The starting design was an 86-residue helical minibinder against a glutaredoxin domain-containing protein from Bacillaceae.

Target sequence: MTLYILPSCCKCEEVIKLFDKLGIDVTVINIFDNLDIGRSLTLDKGLPLLELNDEWLDYEMIMKRYKSEG

Starting design: SSEEFRKRLRREITKFARELGSPKIAEILLDIVDSNPYMGAIAFLRASGAVEMLGLSVEDAVEALEEIRNNPDLSQDEMREIFRSR

Here is the predicted structure of the unmutated complex.
Amino acid sequence: MTLYILPSCCKCEEVIKLFDKLGIDVTVINIFDNLDIGRSLTLDKGLPLLELNDEWLDYEMIMKRYKSEG
Amino acid sequence: SSEEFRKRLRREITKFARELGSPKIAEILLDIVDSNPYMGAIAFLRASGAVEMLGLSVEDAVEALEEIRNNPDLSQDEMREIFRSR
Repeated sequence: MTLYILPSCCKCEEVIKLFDKLGIDVTVINIFDNLDIGRSLTLDKGLPLLELNDEWLDYEMIMKRYKSEG
Repeated sequence: SSEEFRKRLRREITKFARELGSPKIAEILLDIVDSNPYMGAIAFLRASGAVEMLGLSVEDAVEALEEIRNNPDLSQDEMREIFRSR
């Protein structure tokens, strides 16, 4: 599973800390390291963005699925 | 680091403005970055995506970026709507 972020993104940091606390392994991609992907994703999506198999989860969906654990 | 990200962001913005022949694009985007590098990065990605992938004119991109510069508290969704309305 892959988490797309930008530096200085408060919600992105929040999700990273949550996954770290839960022991969830995730590939973290700074979208500025691949501008073609960054442009494509930001046209109709926001950050943080989680790619889980064939699903796309935005911040609200991530927090709903994972923050209630524990 | 935050400083390395800002430096890289400024470099990409300058390159984009040069490719378009629009120093105004650089002026506006760099102003946004100075206030909020995260907002500047989002504005840059959306503007460059809209021009390169959706065919938005340089003139419309300038107008959209001016609106973003004038409204520093905009959300990502609000910024997206500014570009979509053009």

All structures and outcomes came from computing and comparing predicted interfaces, and none was measured.

Binder helix 3 ran through the middle of the interface, with Tyr38 by the target's Leu6–Cys9 loop and Leu45, Arg46, Ser48, Glu52 and Met53 along the target helix bearing Arg39, Thr42 and Leu43. Binder helix 1 gathered around target Phe32, and helix 5 reached target Asp44 to Leu47. Each mutant was made from the best design so far, called the reference, and compared with it.

## P23E

Binder Pro23, in helix 2, had no steady contact with the target. The P23E mutant seemed, in the prediction, to bind about as strongly as the reference. Glutamate found no partner either, as expected this far from the interface, and the edit was not kept.

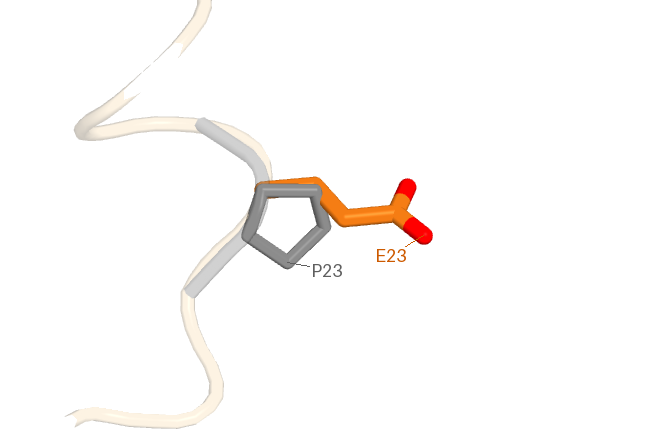
P23E, with the old side chain gray and the new one orange; target residues, blue in close-ups, are too distant to appear here. Here and below, any dashes link polar atoms that lie close in one sampled model; the description keeps to bonds found in a majority of the models.

## S48F

Binder Ser48, in helix 3, lay against target Arg39 and hydrogen-bonded to it. When binding was computed for S48F, it came out weaker than the reference's. The mutant could not be placed reliably. Phenylalanine lacks the hydroxyl, and its ring probably crowded Arg39.

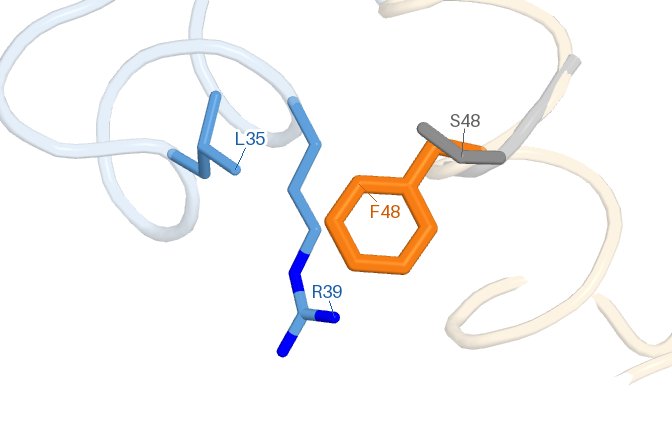
S48F beside target Leu35 and Arg39.

## M53I

Binder Met53, in helix 3, touched target Arg39, Ser40 and Leu43. M53I left predicted affinity about level and was not kept. Isoleucine held on to Arg39 and Leu43 but not Ser40, and binder Ser48 lost its hydrogen bond, suggesting that neither lost contact was essential.

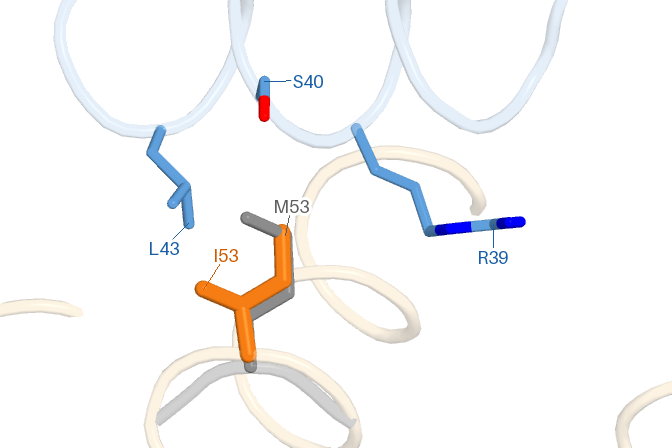
M53I with target Arg39, Ser40 and Leu43.

## L45Y

Binder Leu45, in helix 3, sat against target Ile31, Gly38 and Thr42. Following L45Y, predicted affinity fell below that of the reference. Tyrosine also reached target Phe32, Leu35 and Arg39 and hydrogen-bonded to the backbone of Ile31 and Phe32. However, binder Phe44 came off Phe32 and binder Ser48 lost its bond to Arg39, so the larger ring may have gained contacts at its neighbours' expense.

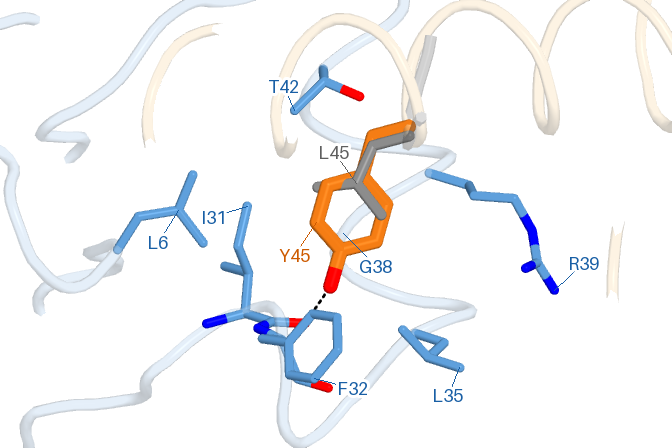
L45Y among target Ile31, Phe32, Leu35, Gly38, Arg39 and Thr42.

## R8W and R46D

Binder Arg8, in helix 1, lay on target Phe32, bonded to its backbone and formed a salt bridge with Asp33. Binder Arg46 touched target Thr42 and bonded to the backbone of Thr42 and Lys45. All told, the mutant with R8W and R46D was predicted to bind more weakly. No dependable binding geometry emerged. Neither replacement has arginine's reach or positive charge, but the loss could not be assigned to either edit.

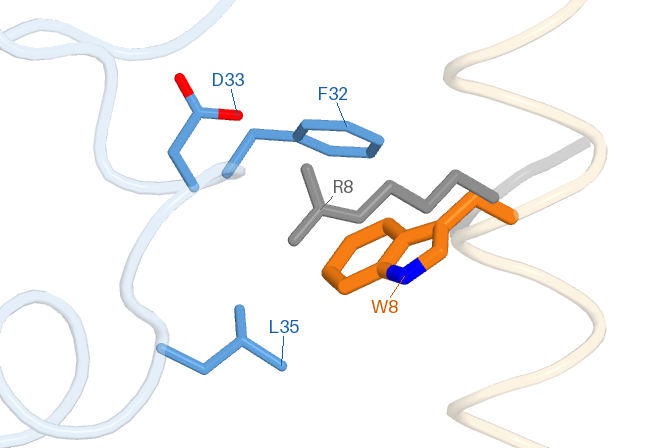
R8W near target Phe32, Asp33 and Leu35.

## R46Y and E52Q

R46Y replaced the same backbone-binding arginine, while E52Q neutralised the helix 3 glutamate paired with target Arg39. As modelled, this mutant appeared to bind about as well as the reference, and it was set aside. Binder Tyr46 rested on target Thr42 and Leu43, and Gln52 hydrogen-bonded to Arg39, with other contacts gained and lost nearby. Both charges may have been dispensable, although opposing effects could have cancelled.

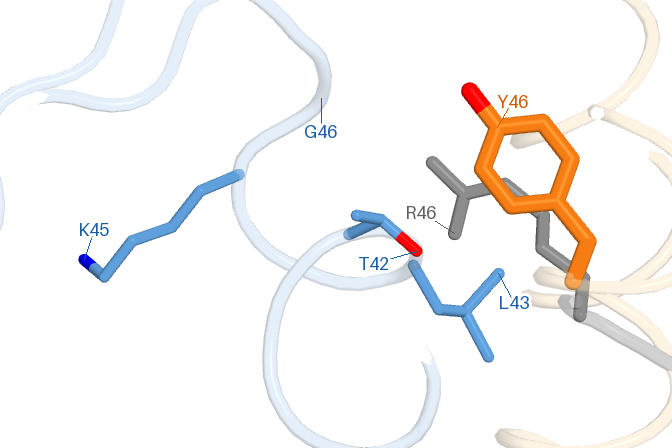
R46Y with target Thr42, Leu43, Lys45 and Gly46.

## F5I

Binder Phe5, in helix 1, lay against target Pro7 and Phe32. Assessed for binding, F5I was predicted to be weaker than the reference. Its placement was uncertain, but a shorter, branched side chain probably could not span the two target rings as phenylalanine had.

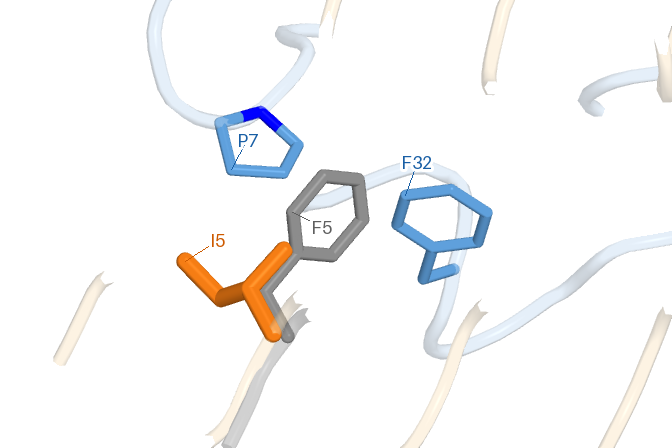
F5I beside target Pro7 and Phe32.

## L9F

Binder Leu9, one turn further along helix 1, touched only target Phe32. L9F brought a predicted loss of affinity. The complex was not confidently modelled; the space around Phe32, shared by several binder side chains, may have been too tight for another ring.

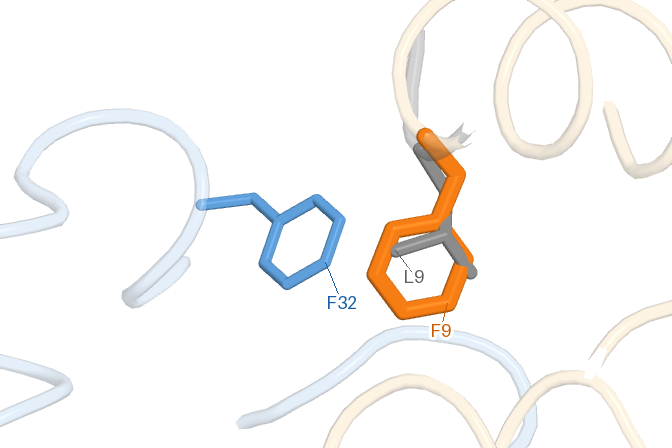
L9F next to target Phe32.

## L45P

L45P put proline in place of the binder leucine facing target Ile31, Gly38 and Thr42. Relative to the reference, predicted affinity dropped sharply. There were no trustworthy contacts to inspect, but proline lacks a backbone NH and probably disturbed helix 3 as well as removing leucine's packing.

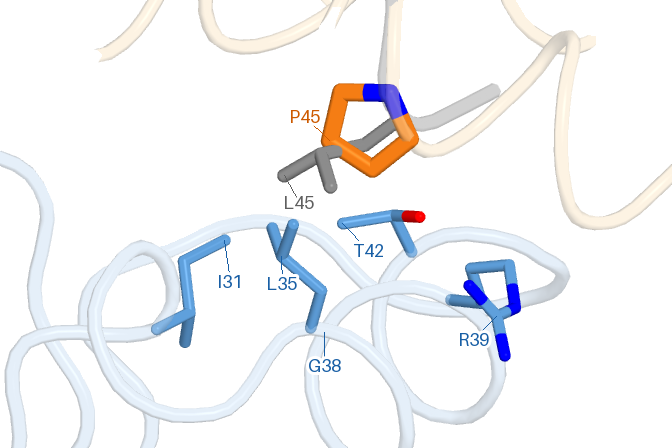
L45P facing target Ile31, Gly38 and Thr42.

## L45W

L45W placed tryptophan at the same binder site, where leucine covered target Gly38 and touched Ile31 and Thr42. Overall, the mutant was expected to bind more weakly. It had no well-defined position on the target. As with tyrosine, the ring was probably too large for the hollow over the glycine.

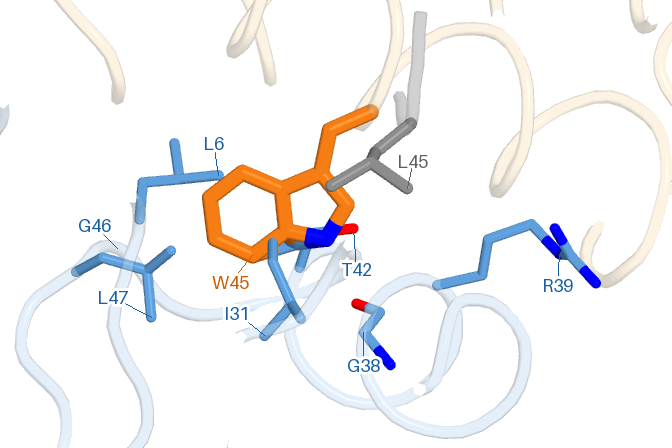
L45W with target Leu6, Ile31, Gly38, Thr42 and Leu47.

## Y38F

Binder Tyr38, early in helix 3, lay against target Leu6, Ser8 and Cys9. The Y38F mutant seemed, by prediction, to bind far more strongly, and it became the reference. Phenylalanine touched the same residues, so the contacts did not explain the gain. One possibility is that the hydroxyl had been shielded from water without a hydrogen bond to compensate.

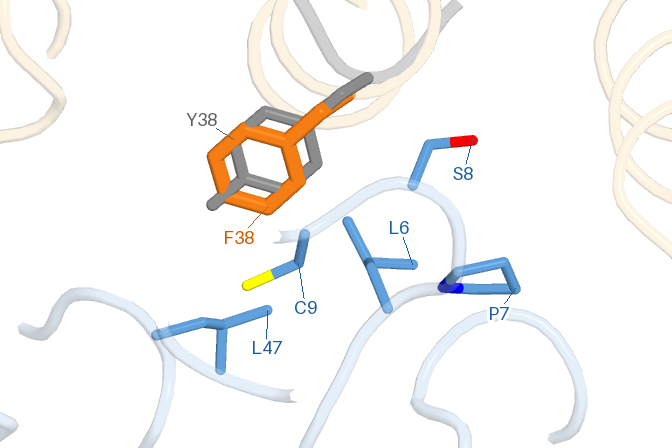
Y38F against target Leu6, Pro7, Ser8, Cys9 and Leu47.

## F44V and L45R

In binder helix 3, Phe44 touched target Phe32, and Leu45 met target Ile31, Gly38 and Thr42. Binding computed for F44V with L45R was far weaker than for the reference. No reliable arrangement was found. Shrinking the ring and pushing a charge into a largely nonpolar site near target Arg39 could both have hurt, and their effects were not separated.

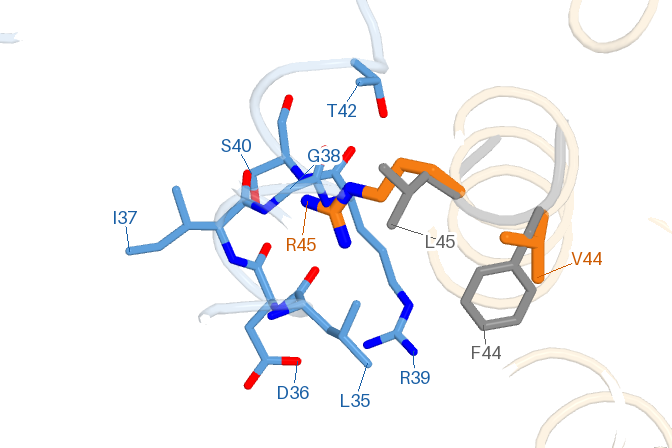
F44V and L45R laid onto the earlier design's pose, with target Leu35 to Ser40 and Thr42.

## R46I and S48A

In the current reference, binder Arg46 rested on target Thr42 and Leu43, and binder Ser48 hydrogen-bonded to target Arg39. R46I with S48A gave a predicted affinity loss. Ile46 touched only Thr42, and Ala48 met Arg39 without the bond, although binder Arg80 and Arg84 gained bonds to the target backbone. The missing Leu43 contact or the missing hydroxyl could have been responsible.

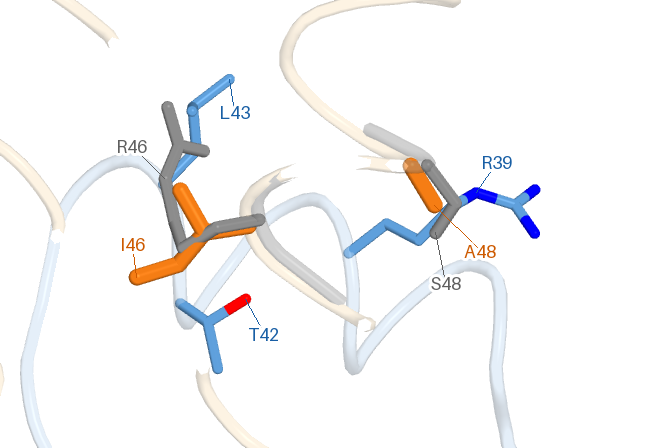
R46I and S48A with target Arg39, Thr42 and Leu43.

## R8E and A41R

Binder Arg8 engaged target Phe32 and Asp33, while Ala41, in binder helix 3, only grazed target Leu6. After R8E and A41R, predicted affinity fell far below the reference's. The mutant's placement was unresolved. Glutamate may have been repelled by Asp33, and arginine may not have fitted beside Leu6, but neither edit was tried alone.

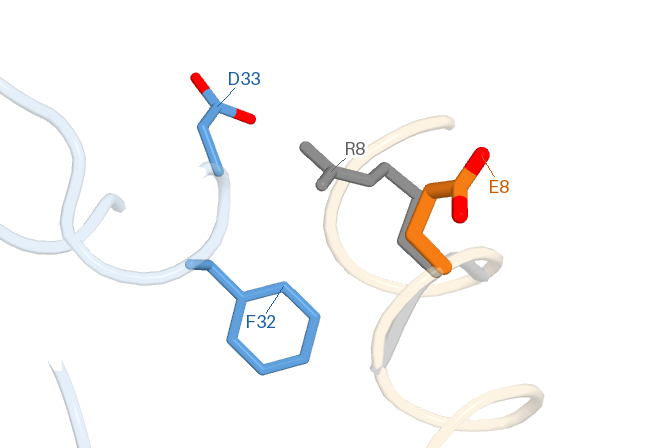
R8E laid onto the earlier design's pose, with target Phe32 and Asp33.

## R46L

R46L changed only the binder arginine lying on target Thr42 and Leu43. On balance, the mutant was predicted to bind more strongly, and the edit joined Y38F in the reference. Leucine kept both contacts, and probably suited this surface of methyl groups while favouring the helix more than isoleucine would. Binder Arg84 formed a salt bridge with target Asp44 as binder Arg80 left that residue. Arg80 and Arg84 also bonded to the backbone of Thr42 and Leu43 respectively, but they had done so with R46I and S48A too, so those bonds alone did not explain the gain.

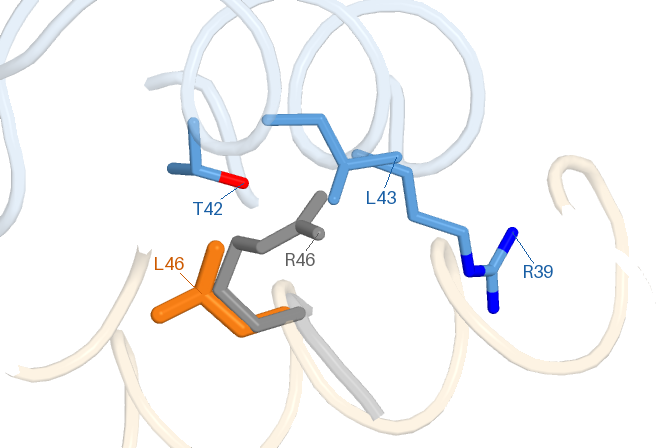
R46L beside target Arg39, Thr42 and Leu43.

## Q76I

Binder Gln76, in helix 5, touched target Leu47 and hydrogen-bonded to its backbone. In the model, Q76I appeared to bind less strongly than the reference. Isoleucine only brushed target Gly46 and Leu47, probably because it lacked both the length and the amide to engage this loop.

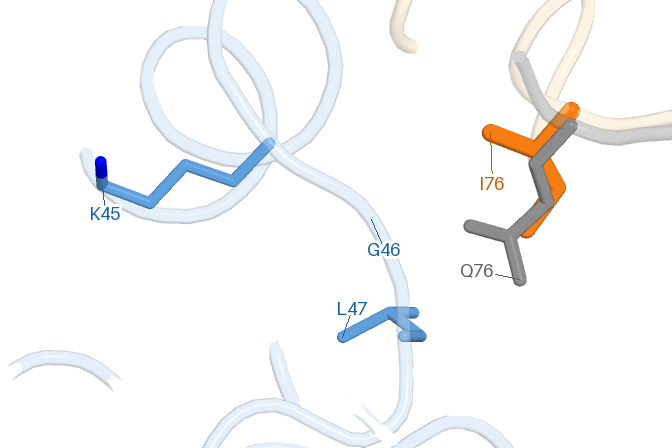
Q76I near target Lys45, Gly46 and Leu47.

## P37A and A41G

In binder helix 3, Pro37 made only glancing contact with target Ser8, as did Ala41 with target Leu6. Binding computed for P37A with A41G was stronger than for the reference, and both edits were kept. The new residues still hardly met the target, but binder Ser2 gained a hydrogen bond to target Ser8, and binder Arg80 returned to target Asp44. The smaller residues may have let the binder settle differently, though neither edit could be credited alone.

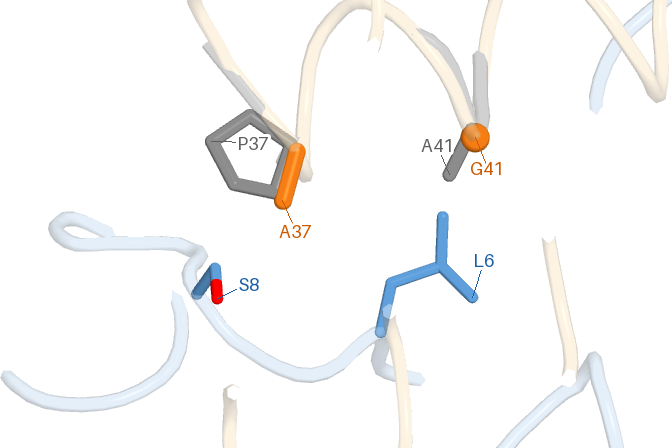
P37A and A41G with target Leu6 and Ser8.

## The final design and what the target wanted

The best design carried P37A, Y38F, A41G and R46L. It was predicted to bind far more strongly than the start, with a confidently modelled interface.

Final design: SSEEFRKRLRREITKFARELGSPKIAEILLDIVDSNAFMGGIAFLLASGAVEMLGLSVEDAVEALEEIRNNPDLSQDEMREIFRSR

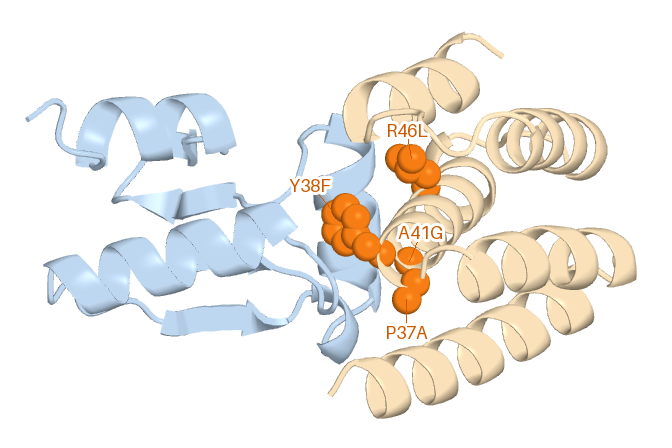
The final complex, with the target pale blue, the binder pale orange and side chains that differ from the start as orange spheres.

The predictions favoured a nonpolar face on binder helix 3: phenylalanine rather than tyrosine at 38 against the target's Leu6–Cys9 loop, leucine at 45 over target Gly38, and leucine at 46 on target Thr42 and Leu43. Small residues at binder positions 37 and 41 were favoured as a pair. Around target Phe32, they favoured keeping the binder's aromatic Phe5 and aliphatic Leu9, with Phe44 alongside.

Polar side chains bordered this core. Binder Ser48 at target Arg39 and binder Gln76 at the target's Leu47 backbone each fared better than a nonpolar replacement. Binder Arg8, paired with target Asp33, also looked worth keeping, although it was changed only in double mutants. The predictions argued against aromatic rings at binder positions 9, 45 and 48, and most strongly against proline at 45, F44V with L45R, and R8E with A41R.